A nanobody and its variants against a bacterial PadR domain

A proline sat at the start of a helix, with a tyrosine, a methionine and a glutamate close behind it. That was our site, on a bacterial transcription regulator containing a PadR N-terminal domain, and our binder was a nanobody. All structures and binding effects here were computed, and none was tested experimentally.

The target: MEHQELLSGFIRPHVLHHAAEGNLYGNWMIEELAHHGYRISPGTLYPMLHAMERKGYLTSRVERAGRSQRRIYRATPYGMEALTMAREKIRELFHEVAPEDRGA

The starting nanobody: EVQLVESGGGVVQPGGSLRLSCAASGFTISDNLMYWYRQAAGIERELIAAITRGGTLWYVDSVKGRFTISRDNSENTMYLQMNSLRAEDTGLYYCARLRPGYPPYSVMTAEGLSWGQGTLVTVSS

The predicted pose of the binder on its target:
């Protein structure tokens, strides 16, 4: 993806948003990000999810899926608070870079 | 001195309701992420609900839709409304605040918190 280093800064807010709405699976998140034009490999996304969990934004549990296991992520209370702040910053940035918007 | 006092526990039948209270002193509830935990016999304390400083609510899946956390900032008190109670909801219920200097991930393992003494909820059947 062209300009990916610049644009990848939006991935963590996407992750946190979906983890706040419901159970988040890593493979589903890869597909969802692709629909938004973010190409991210499992080798990049899974360490990112783990780091977000270690920082307290996400929590996870292991669920049995037949003979295998999969990890399900959810936003923590700290993650919910961080998402609220991220939304405020996104609104501020949108107002600055999209001047036709009346600053709502 | 920081103090948390839970109340409102009791014995109820399955399907019943209880309202728990957490009165705080020594700090302002609205300046802190505030948590409810529960502890069943033989099990570690489990985070079940939280309210952020901005008033955003969080629930563990097993209580979502049945429990409602709220606060009254003028009384410096947090509440947990528990509806549709089940036998598995039996346990000691604690309100908590993460102690200053502890990392946020500590709440998920119930470490680094200031606790009340707990209030017992028994769902009999």
């Amino acid at each position: 993806m062209e300009h990916q280093e610049l644009l990848s800064g939006f991935i963590r807010p996407h992750v946190l948003h979906h983890a706040a709405e419901g159970n988040l699976y890593g493979n589903w998140m890869i597909e969802e990000l692709a629909h938004h034009g973010y190409r991210i490999s499992p080798g990049t996304l899974y360490p990112m999810l783990h780091a977000m969990e270690r920082k307290g934004y996400l929590t996870s549990r292991v669920e049995r899926a037949g003979r295998s296991q999969r990890r399900i992520y959810r936003a923590t209370p700290y993650g919910m608070e961080a998402l609220t702040m991220a939304r405020e910053k996104i609104r501020e940035l949108f107002h600055e870079v999209a001047p036709e918007d009346r600053g709502a | 001195e920081v103090q948390l006092v839970e109340s409102g526990g009791g014995v109820v039948q399955p399907g019943g309701s209880l309202r728990l209270s957490c009165a705080a002193s020594g700090f302002t509830i609205s300046d802190n992420l505030m948590y409810w935990y529960r502890q069943a016999a033989g099990i570690e304390r489990e985070l079940i609900a939280a309210i952020t400083r901005g008033g955003t609510l969080w629930y563990v899946d097993s209580v979502k839709g049945r429990f409602t956390i709220s606060r009254d900032n003028s009384e410096n008190t947090m509440y947990l409304q528990m509806n549709s109670l089940r036998a598995e909801d039996t346990g000691l219920y604690y309100c908590a605040r993460l102690r200053p200097g502890y990392p946020p991930y500590s709440v998920m393992t119930a470490e680094g918190l200031s606790w009340g003494q707990g209030t017992l909820v028994t769902v009999s059947s």

Numbering ran sequentially along each chain, without an antibody scheme. Each variant was made from the best nanobody so far, which I call the parent sequence.

Compared with the parent sequence, the binder carrying L33N/W58F showed a large loss of predicted affinity. Its Leu33 had rested against target Pro77 and Glu81, while its Trp58 had covered target Thr76 and Pro77 and hydrogen-bonded to the Ala75 backbone. The variant could not be placed reliably, and neither mutation could be blamed alone.

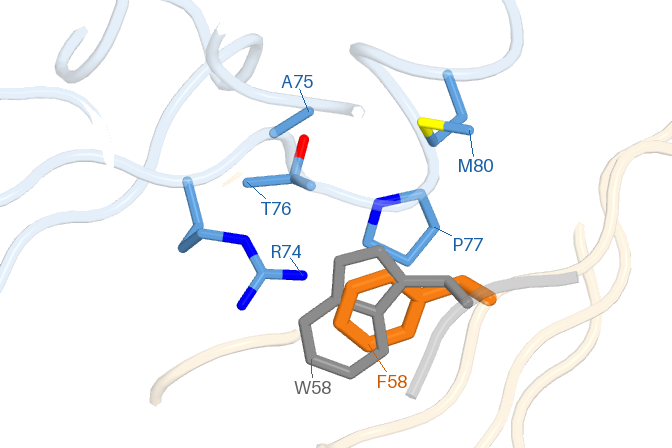
W58F beside target Ala75, Thr76 and Pro77, with the old side chain gray, the new one orange and target residues blue. Here and below, any dashes link polar atoms that lie close in one sampled model; a bond that most other predictions lack is treated as absent in the text.

In the presence of T56L/M108S, modelled binding appeared diminished. Binder Leu56 touched target Met80 as threonine had, but Ser108 gave up methionine's contacts with target Thr59 and Thr76, perhaps for lack of reach.

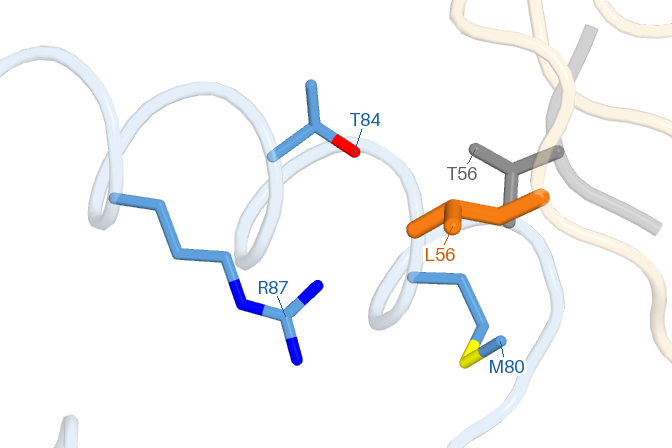
T56L near target Met80, Thr84 and Arg87.

W58V came next, and binding dropped sharply, according to the model. No dependable complex emerged. Valine offered neither tryptophan's broad ring nor its hydrogen-bond donor, so the target's Ala75 to Pro77 stretch probably needed at least one of them.

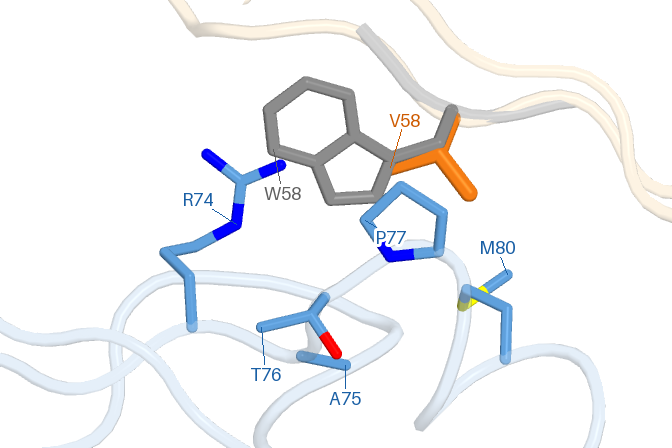
W58V laid onto the parent's pose, beside target Ala75, Thr76 and Pro77.

The bottom line on L33I was improved predicted binding, and this became the parent sequence. The CDR1 residue kept target Glu81 and exchanged Pro77 for Tyr78. Isoleucine, the same size as leucine but branched nearer the backbone, presumably fitted this helix surface better.

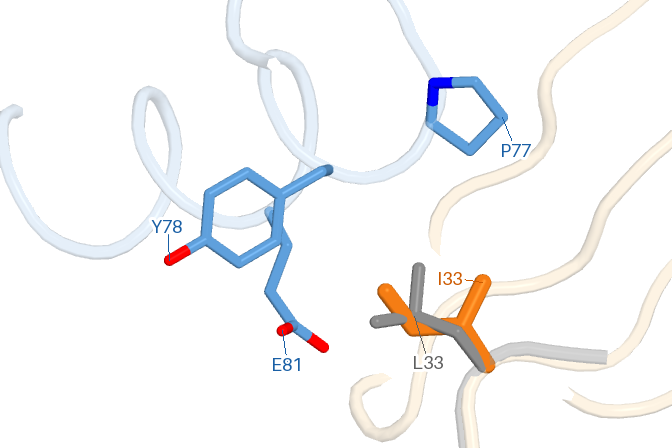
L33I among target Pro77, Tyr78 and Glu81.

By the model's reckoning, R53F/Y105G was a weaker binder than the parent sequence. Binder Arg53 had held target Glu81 through a salt bridge, a backbone hydrogen bond and packing, of which phenylalanine kept only the packing. New hydrogen bonds to that glutamate from binder Thr52 and Gly54 apparently did not compensate. Binder Tyr105 had only grazed the target, though glycine might also have loosened CDR3.

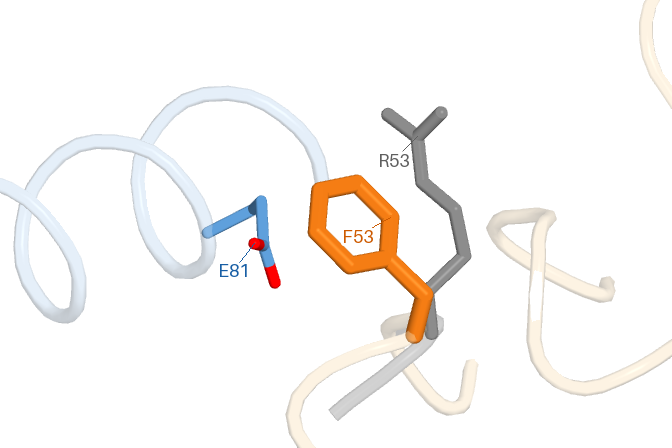
R53F beside target Glu81.

With I33Q/P104S in place, the binder fell far short of the parent sequence in the prediction, and its position became uncertain. Both original residues had leaned on target Tyr78, so making both polar plausibly removed nonpolar cover from that ring.

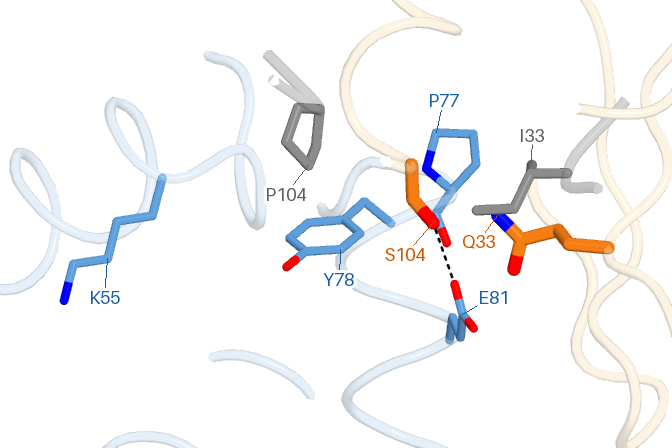
I33Q/P104S near target Lys55, Pro77, Tyr78 and Glu81.

Compared with the parent sequence, the binder carrying P104V showed essentially no change in predicted affinity. Valine met target Tyr78 as proline had, suggesting that another compact nonpolar residue could serve here. The parent sequence kept its proline.

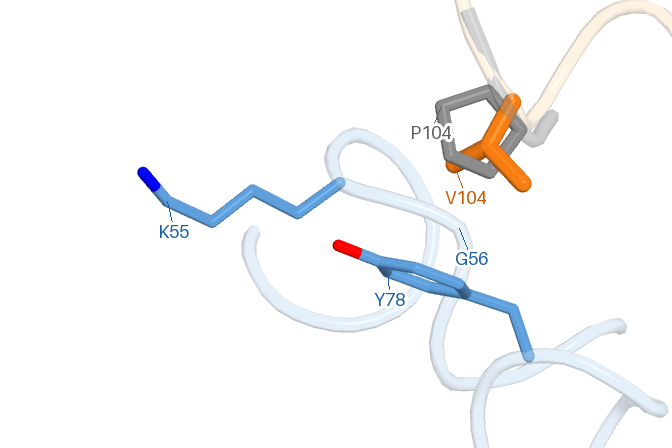
P104V near target Lys55, Gly56 and Tyr78.

In the presence of R53S/P104N, computed binding appeared diminished. Binder Ser53 still hydrogen-bonded to target Glu81, and binder Asn104 still lay against target Tyr78. The salt bridge was gone, however, and a neutral hydroxyl may have been a poor substitute for a charge, though asparagine's polarity could also have contributed.

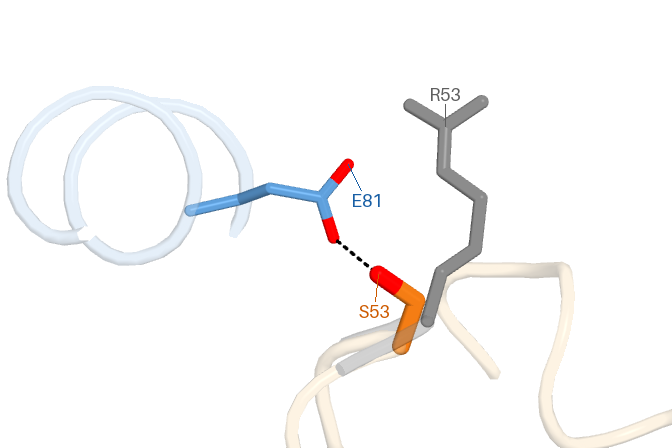
R53S beside target Glu81.

I33V/T52S was tried, and modelled binding dropped steeply, leaving no trustworthy arrangement to inspect. Each mutation trimmed just one carbon from a side chain touching target Glu81. The fit around that glutamate seemed to tolerate little shrinkage, at least at both positions together.

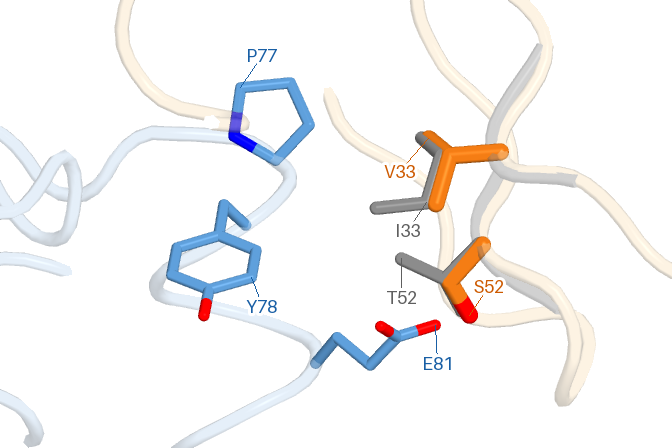
I33V/T52S laid onto the parent's pose, near target Pro77, Tyr78 and Glu81.

The verdict on T56Y was poorer predicted binding. Tyrosine kept the contact with target Met80, but binder Trp58 traded target Thr76 for Arg74, to which binder Tyr59 gained a backbone hydrogen bond. The bulky ring may have nudged CDR2 into a less favorable seat.

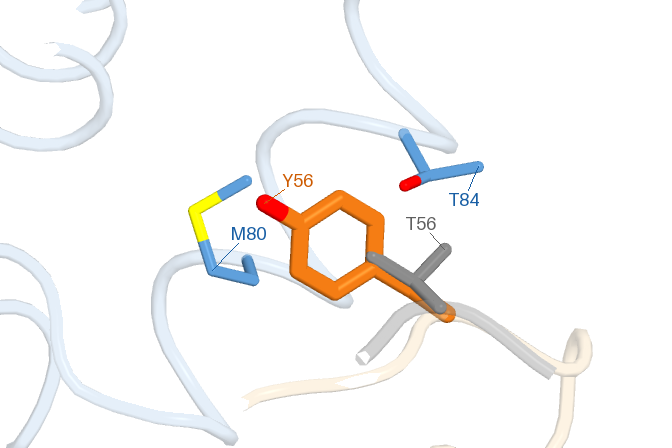
T56Y near target Met80 and Thr84.

By the model's reckoning, R53L/P104A was a much weaker binder than the parent sequence, with no credible placement. Leucine could not pair with the charge of target Glu81, and alanine offered target Tyr78 less surface. Either loss, or both, could have mattered.

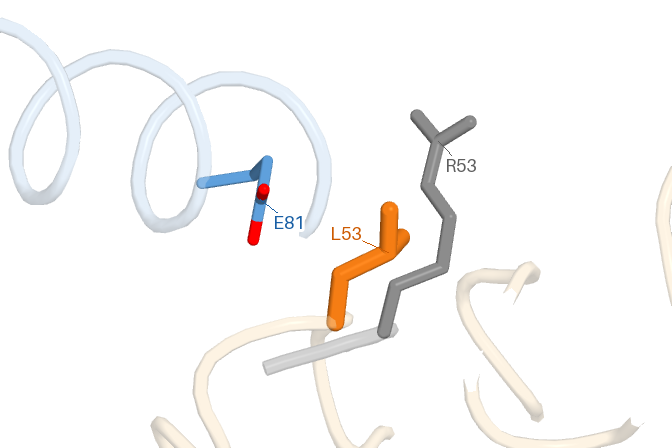
R53L beside target Glu81.

With Y35Q/R53Y in place, the binder was predicted to underperform the parent sequence badly, and its contacts could not be read. The mutations removed an aromatic ring that had lain against target Pro77 and the positive charge facing target Glu81, probably weakening two parts of the interface at once.

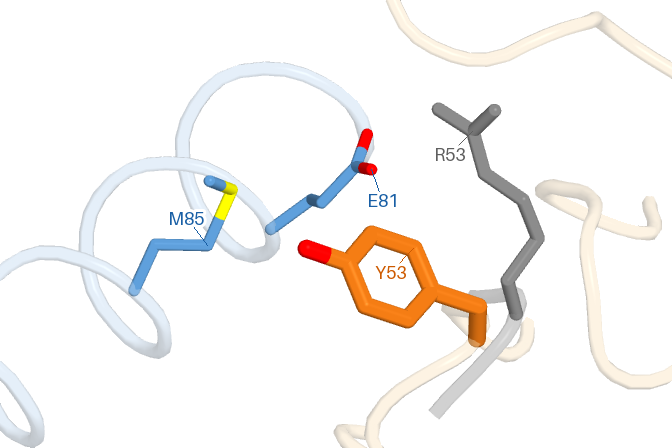
R53Y near target Glu81 and Met85.

Compared with the parent sequence, the binder carrying W58Y/M108H showed a loss of computed affinity. Its Tyr58 touched target Pro77 and Met80 but lacked the Ala75 hydrogen bond, and its His108 merely brushed target Thr59. Neither retained the contact with target Thr76.

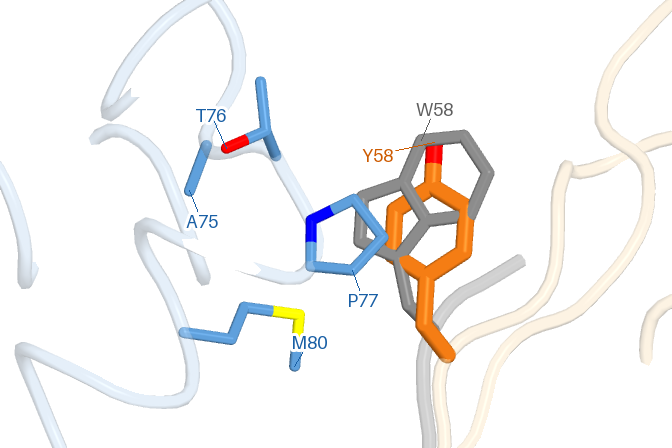
W58Y among target Ala75, Thr76, Pro77 and Met80.

In the presence of I33L/M108H, modelled binding appeared greatly diminished. Binder Leu33 returned from target Tyr78 to Pro77, undoing the earlier gain, and binder His108 found no lasting partner. Losing methionine's packing on the two target threonines probably added to the cost.

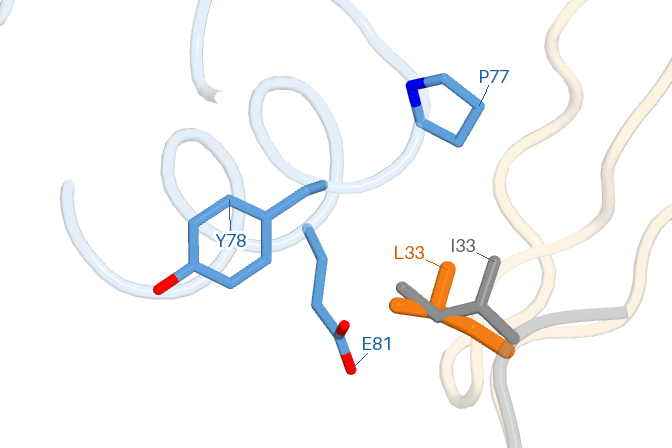
I33L among target Pro77, Tyr78 and Glu81.

W58Y was then tried alone, and binding dropped in the model. Tyrosine covered target Thr76, Pro77 and Met80, yet again missed the Ala75 backbone. It cost less than valine had, suggesting that an aromatic ring did part of the job and that tryptophan's shape and hydrogen bond did the rest.

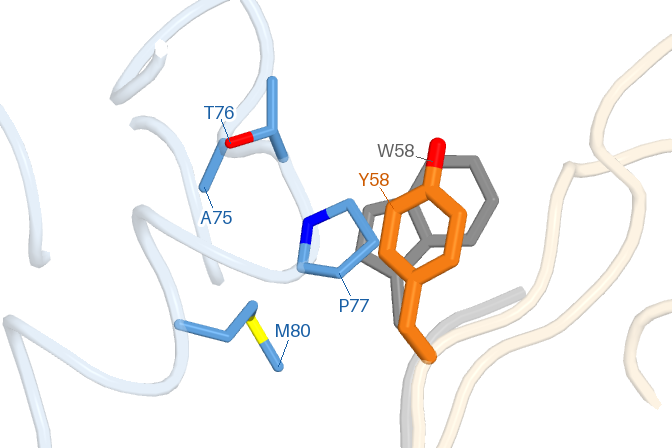
W58Y beside target Ala75, Thr76, Pro77 and Met80.

The bottom line on Y105Q/S106L was improved predicted binding, and both mutations entered the parent sequence. Where binder Tyr105 had skimmed target Glu53, Arg54 and Gly56, glutamine settled against that arginine and hydrogen-bonded to its backbone. Binder Leu106 made no consistent target contact, so glutamine was the likelier contributor, although no variant separated them.

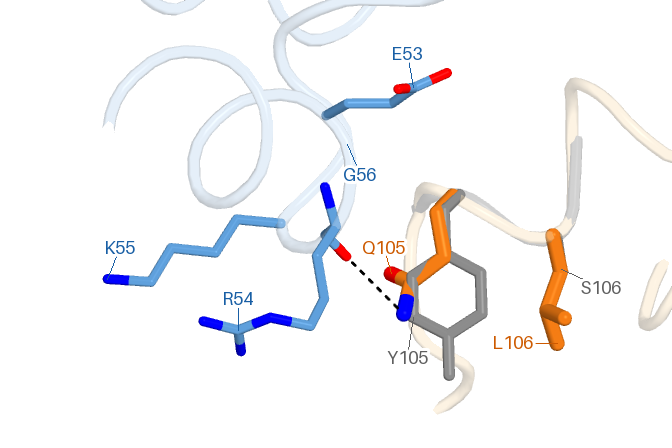
Y105Q/S106L near target Glu53, Arg54, Lys55 and Gly56.

By the model's reckoning, G54V/T56S was a stronger binder than the parent sequence, and it was carried forward. Binder Gly54 had scarcely reached target Glu81, whereas valine lay against Glu81, Thr84 and Met85. Binder Ser56 kept target Met80, which binder Trp58 now touched too. Added nonpolar contact along the helix was a plausible cause, though the smaller serine may have helped.

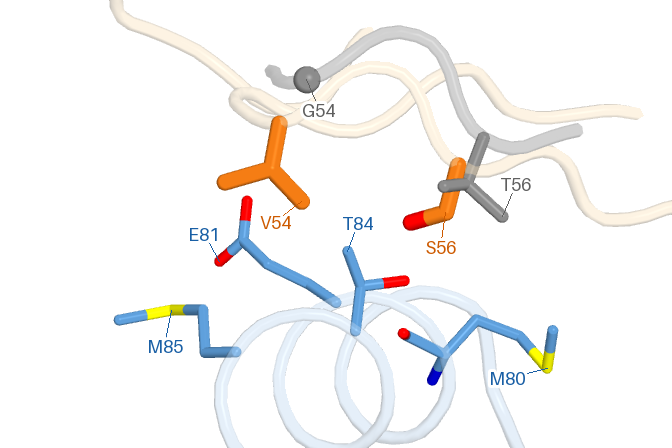
G54V/T56S near target Met80, Glu81, Thr84 and Met85.

With T52R/V54K in place, the binder did far worse than the parent sequence in the prediction and had no convincing bound position. Positive charges might have seemed attractive beside target Glu81, but these long side chains probably crowded a snug patch, and binder Arg53 already supplied a countercharge.

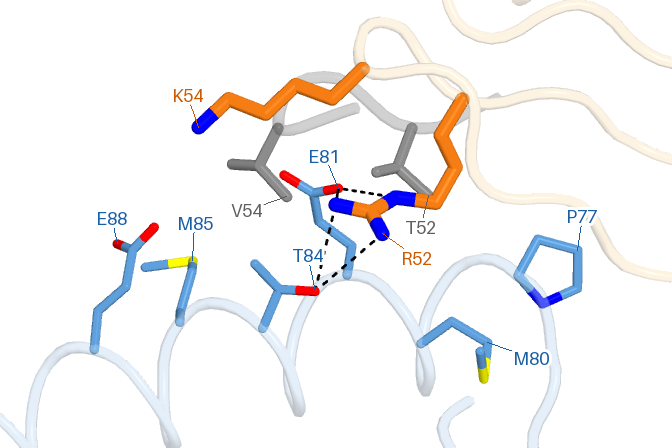
T52R/V54K near target Glu81, Thr84, Met85 and Glu88.

The best design overall therefore carried L33I/G54V/T56S/Y105Q/S106L. It was predicted to bind far better than the starting nanobody, with a confidently modelled interface.

Its sequence: EVQLVESGGGVVQPGGSLRLSCAASGFTISDNIMYWYRQAAGIERELIAAITRVGSLWYVDSVKGRFTISRDNSENTMYLQMNSLRAEDTGLYYCARLRPGYPPQLVMTAEGLSWGQGTLVTVSS

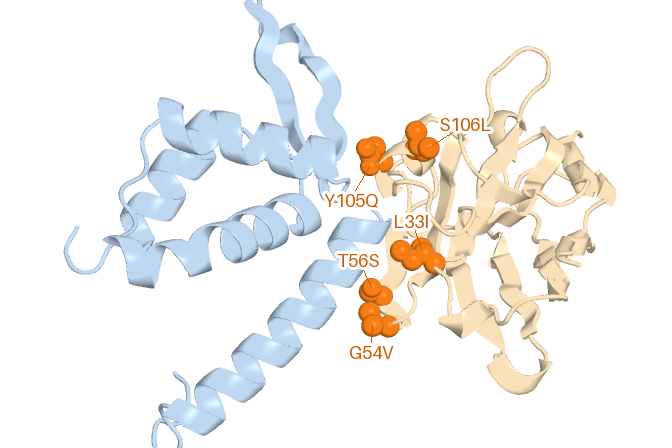
The final complex, with the target pale blue, the binder pale orange and side chains that differ from the start as orange spheres.

So what did this target want? Around its Pro77, the predictions favored a nonpolar and aromatic surround of binder Tyr35, Leu47, Ala50 and Trp58, with the tryptophan also bonding to the backbone of target Ala75. Around target Glu81, they favored the positive charge of binder Arg53 among compact, branched side chains at Ile33, Thr52 and Val54. Elsewhere on the binder, they favored a small residue at 56 against target Met80, proline or valine at 104 against target Tyr78, glutamine at 105 for the backbone of target Arg54, and methionine at 108 across target Thr59 and Thr76.

The predictions argued against replacing binder Trp58 or putting bulk at position 56. Less certainly, because the evidence came from paired mutations, they also disfavored removing the binder's Arg53 or Met108, putting polar amides at 33 or 35, trimming 33 and 52 together, and placing long charged side chains at 52 and 54.